# Reading a Binding Surface: An Antibody Fv on a Halobacterial ArsR/SmtB Protein

## The surface under the binder

The target is an ArsR/SmtB family transcription factor from Halobacteria, a family best known for DNA-binding repressors. The binder, an antibody Fv, covers a patch with two textures. One side is helical, with Y47 and R48 near the acidic residues D51 and D55. The other is made of strands rich in arginine and histidine, including R62, R66, H71 and R73. Loop residues such as D57 and R78 lie at the margin.

The target sequence: MADVDLATVVALLDDEHTRSILTATSDQPLSANELSEHCEVSTSSIYRRLDRLTDADLVGERTRPRSDGHHERVYVSRLHRFEVTIADGELRWDLDRERDSDDVADQLTRLWGKF

The starting design, heavy then light chain: VH: QVQLTESGPGLVAPSQSLSITCTVSGFSIRFKSMHWVRQPPGKGLEWLVVIDYNGQAAYNSALKSRLSISKDNSKSQVFLKMNSLQTDDTAMYYCARGISNSYWGQGTTLTVSS VL: DIELTQSPATLSVTPGDSVSLSCRASQSVDIVVHWYQQKSHESPRLLIKYTSELLSGIPSRFSGSGSGTDFTLSINSVETEDFGMYFCQQDTYFPVTFGGGTKLEIK

The two are predicted to dock like this:
């Protein structure tokens, strides 16, 4: 059962920059500054969108080491497929957020590591 | 309805280890970053650790040799372990879901005393 | 680690006064500074995220500004329920850090 409603997903996907964030972060983990450069919008604009995306589980947060020894927050798209079907007078929808092959590999590694 | 509930031992002797559990309802922790923050009595907030959705962690630099974090997505639980407790580890311990939504538990008190 | 220095440590005011609380970061944190209020015997409550975004249900007398290293929480016309502790937090880089707090108290 999805933790997000249809109206929220549609509103997020209707936004041009939100779609750009999702596509760019599906290719590689990116920081908010990298996304600001990619989308050519302010960092403030990026954080507002990331806030909604992480709340909806469409983007996951990771940590990435920096050269100065600190870690930074980076983002990875969780959205693989969004499907809407209209049949028998009903609207049905499905949101596939388990497409991340790194996530599947990480789950298997953790199970293995715990044995 | 989102709820985070911390549970721990309450009173522990110095040099022993702490285990605190955060039990979550109302959302899946699978795709969320989860944090631990503490507050000594009458003092400020001190961030301890985060675990990201992949199970990777980043720690408070001063405490990282004594801290570990793990989670069980199927049980909706996040675990904090702290070794070599001292009296100045006495604090309220909170779990929190990522800062963007500001969900904090009510906290559980740890007192380290002989 | 990024240090957040809050000033002043204590701010004594009369209800109706307008105040500004400062948070200075030891290095740039862009705009990822959040502000919390904590009243006696309560958990922290998030007031403002990302420097200036007021959370739903927080009175409009609260506002935030700043960027880079210098951040300010402003309260226009302090009310009696506003007294308590205020903490800033940076969330750009790990480890996440909090300021030491500013106590807002009645004069």
């Amino acid at each position: 059962m999805a933790d997000v409603d249809l109206a929220t997903v549609v509103a997020l996907l209707d936004d041009e920059h939100t779609r750009s964030i999702l596509t760019a972060t599906s290719d590689q983990p990116l920081s908010a500054n990298e996304l600001s450069e990619h989308c050519e919008v302010s960092t403030s604009s990026i954080y507002r969108r990331l806030d909604r995306l992480t709340d909806a589980d469409l983007v996951g947060e990771r940590t990435r080491p920096r050269s100065d020894g600190h870690h930074e927050r980076v983002y990875v798209s969780r959205l693989h497929r969004f499907e809407v079907t209209i049949a028998d007078g009903e609207l049905r929808w499905d949101l596939d957020r388990e497409r991340d092959s790194d996530d599947v590999a990480d789950q298997l590694t953790r199970l293995w590591g715990k044995f | 309805q989102v709820q985070l509930t911390e549970s721990g031992p309450g009173l522990v002797a110095p040099s022993q280890s702490l285990s605190i559990t955060c039990t979550v309802s109302g959302f899946s922790i699978r795709f969320k970053s989860m944090h631990w923050v503490r507050q000594p009595p009458g003092k400020g907030l001190e961030w301890l650790v985060v675990i990201d959705y992949n199970g990777q962690a980043a720690y408070n630099s001063a405490l990282k040799s004594r801290l570990s974090i793990s989670k069980d997505n199927s049980k909706s639980q996040v675990f904090l372990k702290m070794n070599s407790l001292q009296t100045d580890d006495t604090a309220m311990y909170y779990c929190a879901r990522g800062i963007s939504n500001s969900y904090w538990g009510q906290g559980t008190t740890l007192t380290v005393s002989s | 680690d990024i240090e957040l220095t809050q000033s002043p440590a204590t701010l004594s005011v009369t209800p109706g006064d307008s105040v500004s609380l400062s948070c200075r970061a030891s290095q740039s944190v862009d705009i990822v500074v959040h502000w919390y209020q904590q009243k006696s015997h309560e958990s922290p409550r998030l007031l403002i995220k990302y420097t200036s975004e007021l959370l739903s249900g927080i009175p409009s007398r609260f506002s935030g500004s700043g960027s880079g290293t210098d951040f300010t929480l402003s309260i226009n016309s302090v009310e009696t329920e506003d007294f308590g502790m205020y903490f800033c937090q940076q969330d750009t880089y790990f480890p996440v850090t909090f300021g030491g707090g500013t106590k807002l108290e009645i004069k």

Binder residues carry the prefix H: or L:, and residues without a prefix belong to the target. Numbering runs sequentially along each chain shown, so it won't match standard antibody schemes. All structures and binding outcomes here come from computation, and none has been measured.

In the starting model, the heavy chain's first two loops reach D57, E61 and R62, while the light chain spans Y47 to R73. Each round applies one or two swaps to the best design so far, and a swap is kept only if the prediction improves.

## The heavy chain's first and third loops

Round 1. What happens when H:F31→V, in the first loop, is paired with H:N101→E, in the third?

Prediction: the pair comes out behind, so the starting design stays. H:F31 rests against D57 and R78, and valine still touches both. Position 101 makes no lasting contact before or after. Elsewhere, H:K32 loses its salt bridge with D57 and H:R97 loses its own with D55, while H:R30 gains one with D100. Valine's smaller surface may be part of the reason, but the two swaps aren't separated.

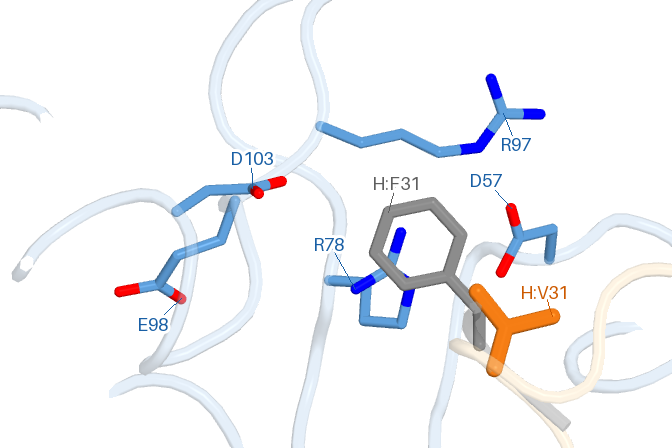
Close-up of H:F31→V, with the old side chain in gray, the new one in orange and target residues, including D57 and R78, in blue. In every panel, a dashed line is a polar contact in that particular model; the text counts only contacts that most of the models share.

Round 2. Can the third loop take a larger, greasier residue, H:S100→L?

Prediction: disfavored by the calculation, and the starting design remains the best so far. Serine only grazes D51; leucine grazes D51 and T54. Meanwhile H:F31 loses its contact with D57, and H:R97 its salt bridge with D55. Leucine probably gains little beside a charged aspartate.

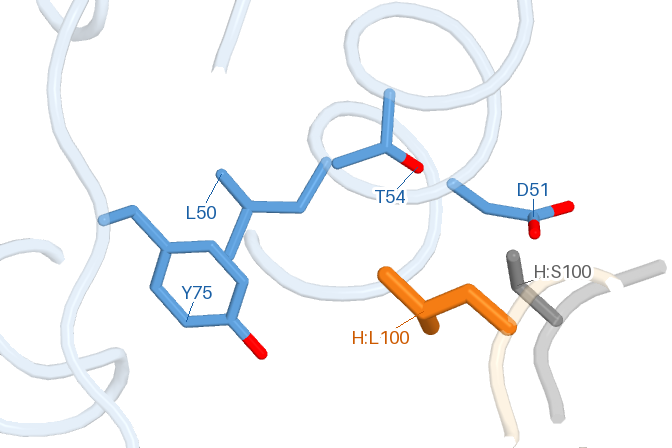
Close-up of H:S100→L near the target's D51 and T54.

Round 3. At the edge of the first loop, what does the wider ring of H:F27→W do?

Prediction: no real difference, so the swap isn't carried forward. Phenylalanine has no lasting contact here, and tryptophan manages only a light touch on A2. With so little interface at this position, there is probably little to win or lose.

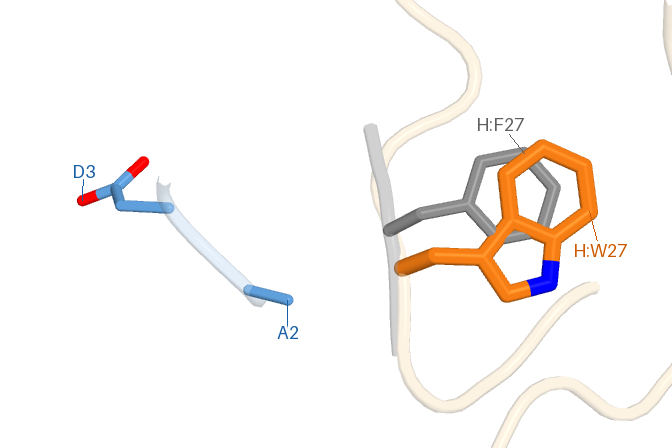
Close-up of H:F27→W beside the target's A2 and D3.

Round 4. Back at position 101, what about H:N101→H on its own?

Prediction: level with the best design so far, which stays. Neither side chain holds on to the target. The model does lose a backbone-to-backbone hydrogen bond between L:F94 and H71, yet the outcome doesn't register it, and the contacts don't say why.

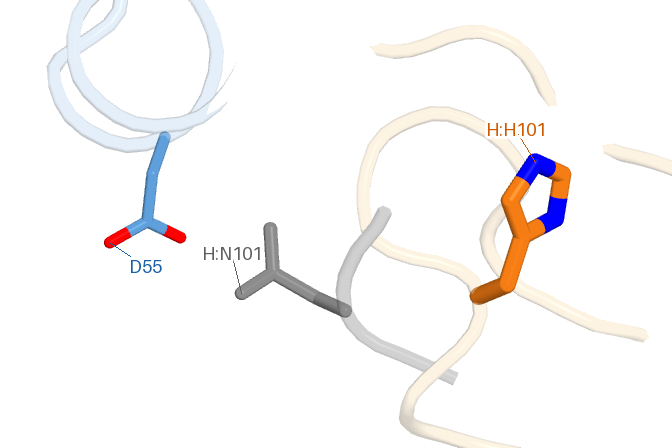
Close-up of H:N101→H with the target's D55.

## The second heavy loop over R62

Round 5. Do slightly longer side chains help, with H:D52→E in the second heavy loop and L:D30→Q in the first light loop?

Prediction: about even, and the starting design is kept. H:D52 lies against R62 and hydrogen-bonds to the backbone of T63. Glutamate keeps both contacts and adds a hydrogen bond to T63's side chain. L:D30 trades its hydrogen bond with T43 for one from glutamine to N33. The new contacts may simply replace what is lost elsewhere, such as H:F31's contact with R78.

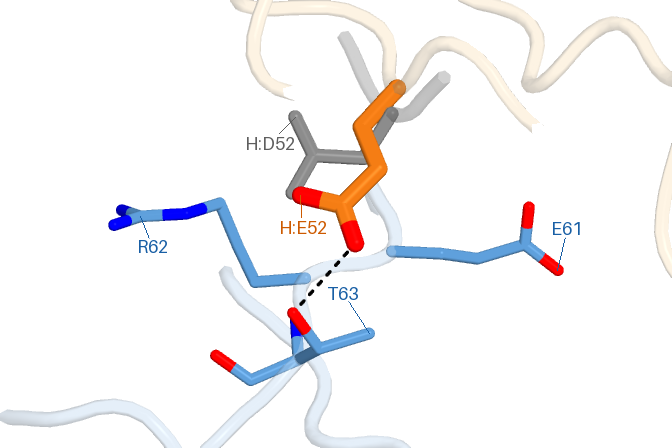
Close-up of H:D52→E near the target's E61, R62 and T63.

Round 6. Next door, what if a large ring gives way to a short acid, H:Y53→D?

Prediction: this one comes out ahead and becomes the best design so far. Tyrosine covers G60, E61, R62 and R78 and hydrogen-bonds to D100. Aspartate gives up that broad cover for salt bridges with R62 and R78. H:D52 loses its contacts with R62 and T63, so the gain isn't free. A compact, polar side chain likely suits this arginine-rich spot, and aspartate's negative charge is a natural match.

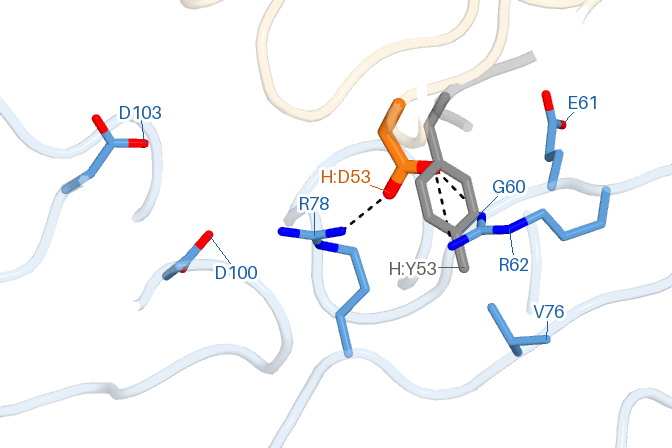
Close-up of H:Y53→D with the target's R62, R78 and D100.

## Loop tips along the helix

Round 7. What do two modest changes do, H:S28→T in the first heavy loop and L:E53→D in the second light loop?

Prediction: a tie, so neither swap is carried forward. Threonine brushes M1 and D57, where serine had no lasting contact. On the light chain, glutamate's salt bridge with R48 survives in the shorter aspartate. Keeping that charge pairing probably explains why so little changes.

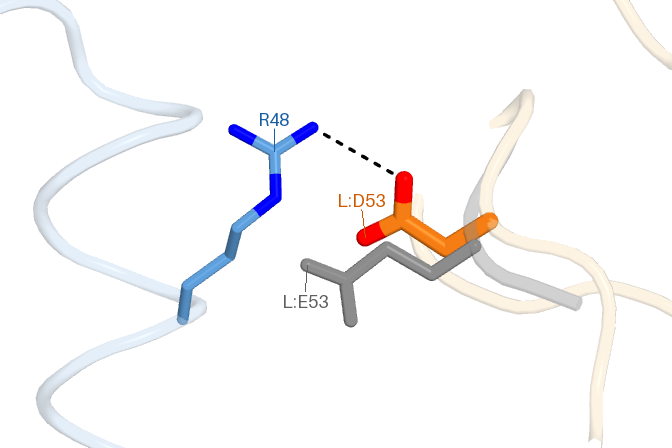
Close-up of L:E53→D facing the target's R48.

Round 8. What if H:K32→N removes a charge while L:I31→T trims a greasy side chain?

Prediction: strongly disfavored by the calculation, and the round 6 design stays. H:K32 forms a salt bridge with D57 and hydrogen-bonds to the backbone of T54 and D55; asparagine keeps only a hydrogen bond to D57. L:I31 sits against S44 and Y47, whereas threonine just grazes T43 and S44. Losing a positive charge among acidic residues is a plausible cause, but the light-chain swap may share the blame.

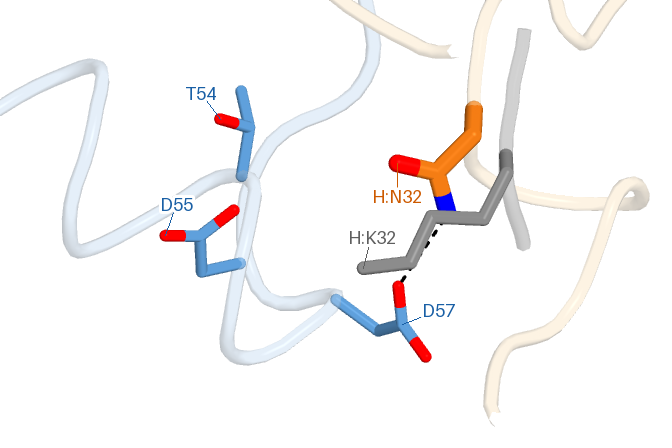
Close-up of H:K32→N near the target's T54, D55 and D57.

## The third loops of both chains

Round 9. Can both third loops take more polar residues, with H:I99→S and L:F94→Y?

Prediction: the pair is favored by the calculation and becomes the best design so far. H:I99 makes no lasting contact, while serine hydrogen-bonds to E61 and R73. L:Y94 keeps phenylalanine's contacts with T63, H71, E72 and R73. The backbones of H:F31 and H:S33 also gain hydrogen bonds to E61. Serine's polarity probably helps beside these charged residues, though the pair was never split.

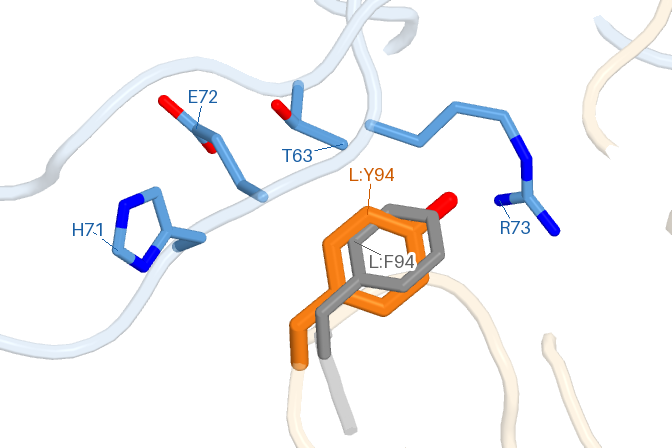
Close-up of L:F94→Y over the target's T63, H71, E72 and R73.

Round 10. Does the light chain's third loop need its proline, or will L:P95→V do?

Prediction: roughly unchanged, so the round 9 design is kept. Proline rests on H70 and valine doesn't. Hydrogen bonds from H:D52 to T63 and from the backbone of L:D1 to H70 also vanish. The contacts don't explain why these losses cost so little.

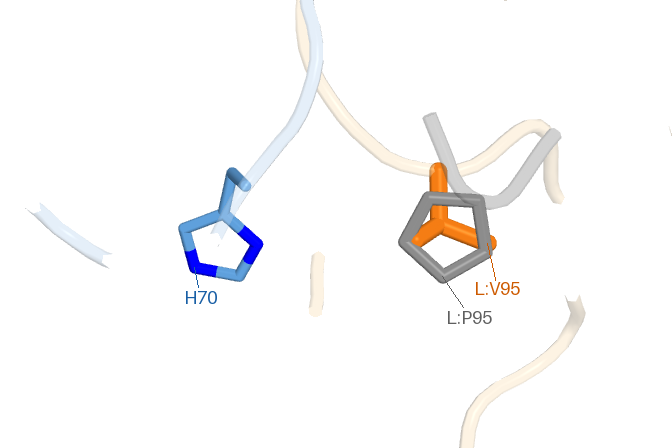
Close-up of L:P95→V beside the target's H70.

Round 11. Position 100 has already been tried with leucine; what about an acid, H:S100→D?

Prediction: the swap comes out behind, and the best design so far is unchanged. Serine touches D51 and hydrogen-bonds to its backbone. Aspartate loses both contacts and ends up near D55, another negative charge. Repulsion between the two acids is the likely reason.

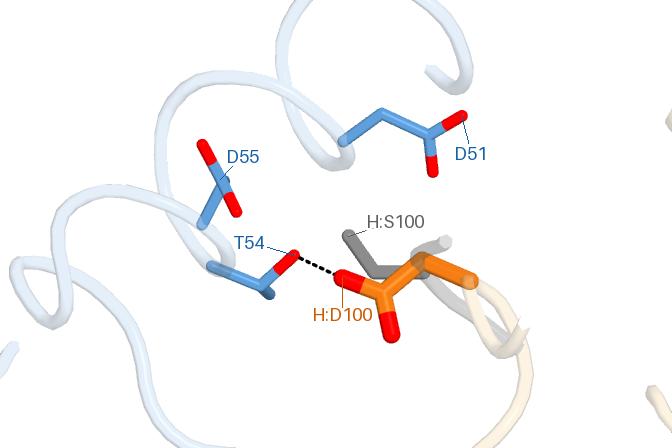
Close-up of H:S100→D near the target's D51, T54 and D55.

## Charged and aromatic contacts across the patch

Round 12. What if two arginines go at once, H:R30→H in the first loop and H:R97→N in the third?

Prediction: disfavored, so both arginines stay. H:R30 lies against R99 despite their matching charges, and histidine barely reaches it. H:R97 forms a salt bridge with D55, while asparagine finds no lasting partner. The lost charge pairing with D55 is the more natural suspect, but the swaps were made together.

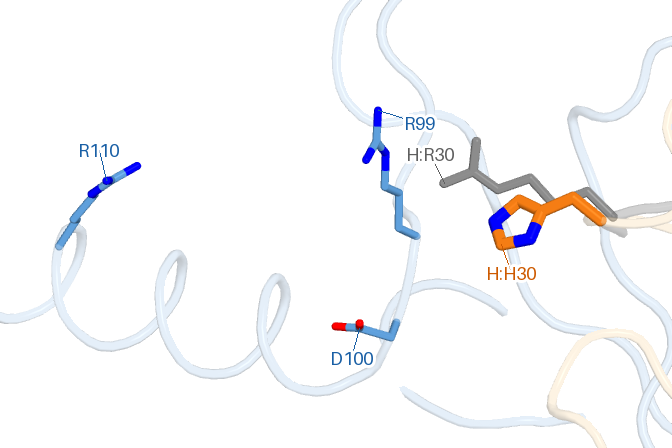
Close-up of H:R30→H with the target's R99 and D100.

Round 13. How do L:D30→E and L:Y94→F, two close relatives of the current residues, behave together?

Prediction: nothing to separate them from the best design so far, which stays. L:D30 gives up its hydrogen bond with T43, and glutamate only skims N33. Phenylalanine at 94 keeps every listed contact tyrosine had. The preserved aromatic ring probably accounts for much of the tie.

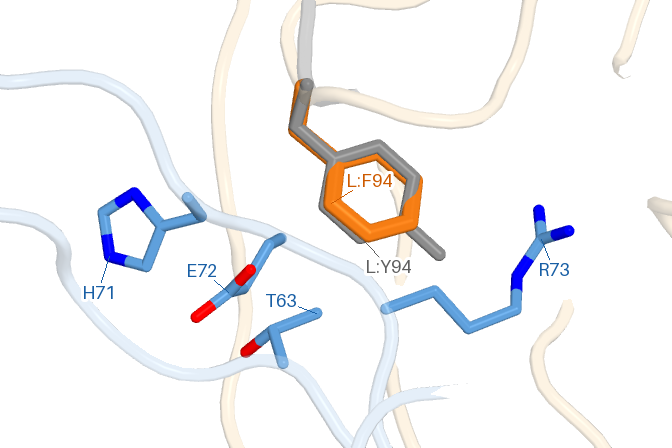
Close-up of L:Y94→F with the target's T63, H71, E72 and R73.

Round 14. Is the charge at position 53 needed, if H:D53→N is made alongside L:T92→I?

Prediction: again level, and the round 9 design is kept. H:D53 forms salt bridges with R62 and R78; asparagine keeps a hydrogen bond to R62 and the same contacts with G60 and E61. L:T92 loses a backbone-to-backbone hydrogen bond with R73, and isoleucine offers only light touches. Asparagine's polarity may be enough at 53, unless isoleucine hides a cost.

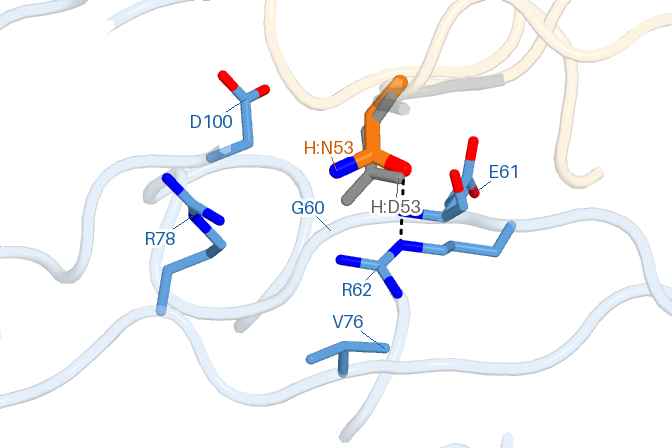
Close-up of H:D53→N with the target's G60, E61, R62 and R78.

Round 15. What if two aromatic residues become polar, H:F31→D and L:Y94→N?

Prediction: this pair comes out far behind, and the best design so far holds. H:F31 covers D57, R78 and R97. Aspartate forms salt bridges with R78 and R99 but sits close to D57, a like charge. L:N94 keeps H71 and hydrogen-bonds to T63, but loses E72 and R73. The loss of two broad rings is the likely reason, and their shares can't be told apart.

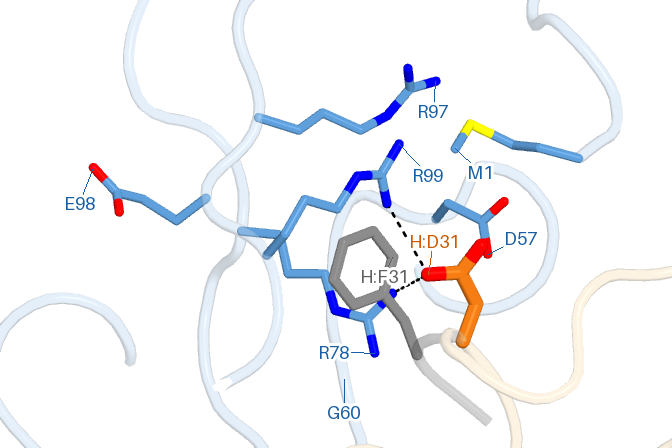
Close-up of H:F31→D with the target's D57, R78, R97 and R99.

## Position 98 and the first-loop ring

Round 16. What does a long charged residue do in the heavy third loop, H:G98→R, paired with L:D30→E?

Prediction: the pair comes out ahead and becomes the best design so far. Glycine only grazed E61, and the new arginine sits near R73, a like charge, so its own contacts don't explain the gain. Its neighbor H:R97 swaps a salt bridge with D55 for one with E61 and adds a hydrogen bond to T54. L:E30 now hydrogen-bonds to N33. The rearranged charges near E61 may help, but the credit stays shared.

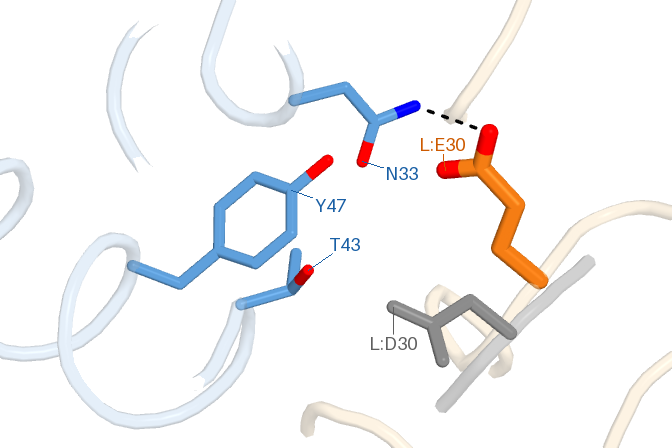
Close-up of L:D30→E with the target's N33, T43 and Y47.

Round 17. Can a greasy but non-aromatic residue serve at position 31, with H:F31→L and L:V96→F together?

Prediction: heavily disfavored by the calculation, so the round 16 design stays. Leucine keeps D57 and R78 but loses R97 and the backbone-to-backbone hydrogen bond with E61. L:V96 has no lasting contact, and phenylalanine adds only a light touch on R73. The missing aromatic ring is a likely cause, though the light-chain swap isn't excluded.

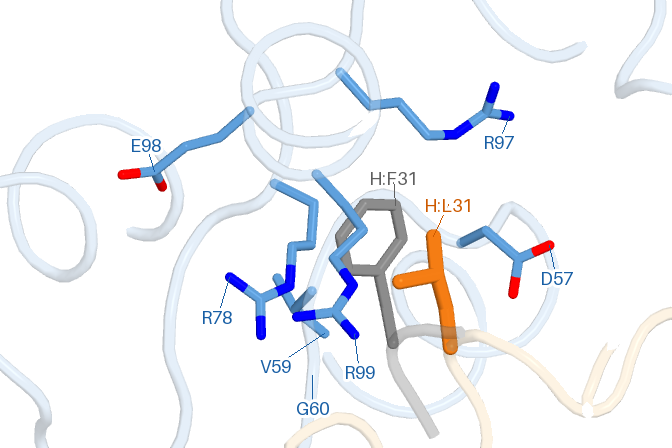
Close-up of H:F31→L with the target's D57, R78, R97 and R99.

## The best design overall

The overall best is the design from round 16. It differs from the start by H:Y53→D, H:G98→R, H:I99→S, L:D30→E and L:F94→Y, and is predicted to bind far better than the start.

The final sequence, heavy then light chain: VH: QVQLTESGPGLVAPSQSLSITCTVSGFSIRFKSMHWVRQPPGKGLEWLVVIDDNGQAAYNSALKSRLSISKDNSKSQVFLKMNSLQTDDTAMYYCARRSSNSYWGQGTTLTVSS VL: DIELTQSPATLSVTPGDSVSLSCRASQSVEIVVHWYQQKSHESPRLLIKYTSELLSGIPSRFSGSGSGTDFTLSINSVETEDFGMYFCQQDTYYPVTFGGGTKLEIK

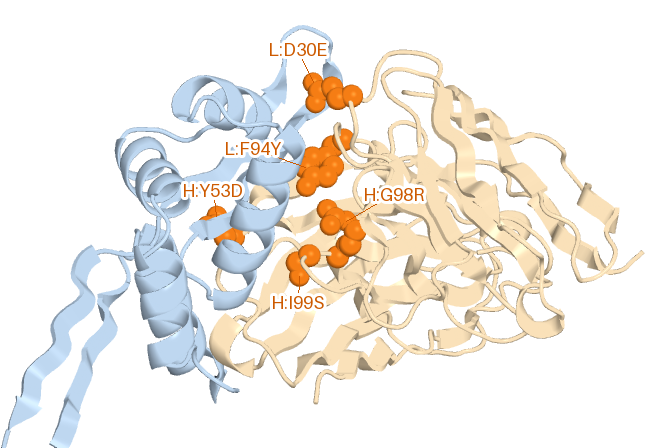
The whole final complex, with the target in pale blue, the binder in pale orange and the side chains that differ from the start as orange spheres.

## What this target wants from a binder

The predictions favor an aromatic ring at H:31, over D57, R78 and R97. Valine, leucine and aspartate all fall behind there, though each came with a second swap. At L:94, phenylalanine and tyrosine look interchangeable over H71 and R73, while asparagine appears only in a losing pair.

Charge should answer charge. The predictions favor keeping lysine at H:32, facing D57, and arginine at H:97, near D55 and E61, although neither was tested alone. At H:53, near R62 and R78, aspartate beats tyrosine in a clean comparison, and asparagine may serve as well. An acid at L:53 pairs with R48, and the shorter aspartate seems to do as well as glutamate.

Small and polar suits the middle of the heavy third loop. Serine at H:100 is the firmest case, since leucine and aspartate each fall behind on their own. Serine at H:99 and arginine at H:98 came in with winning pairs, so their own worth is less certain. L:31 probably prefers a greasy side chain against Y47.

The edges are more forgiving: H:27, L:95 and histidine at H:101 change little. What to avoid, as the predictions have it, is placing acids beside D51, D55 or D57, or giving up the ring at H:31.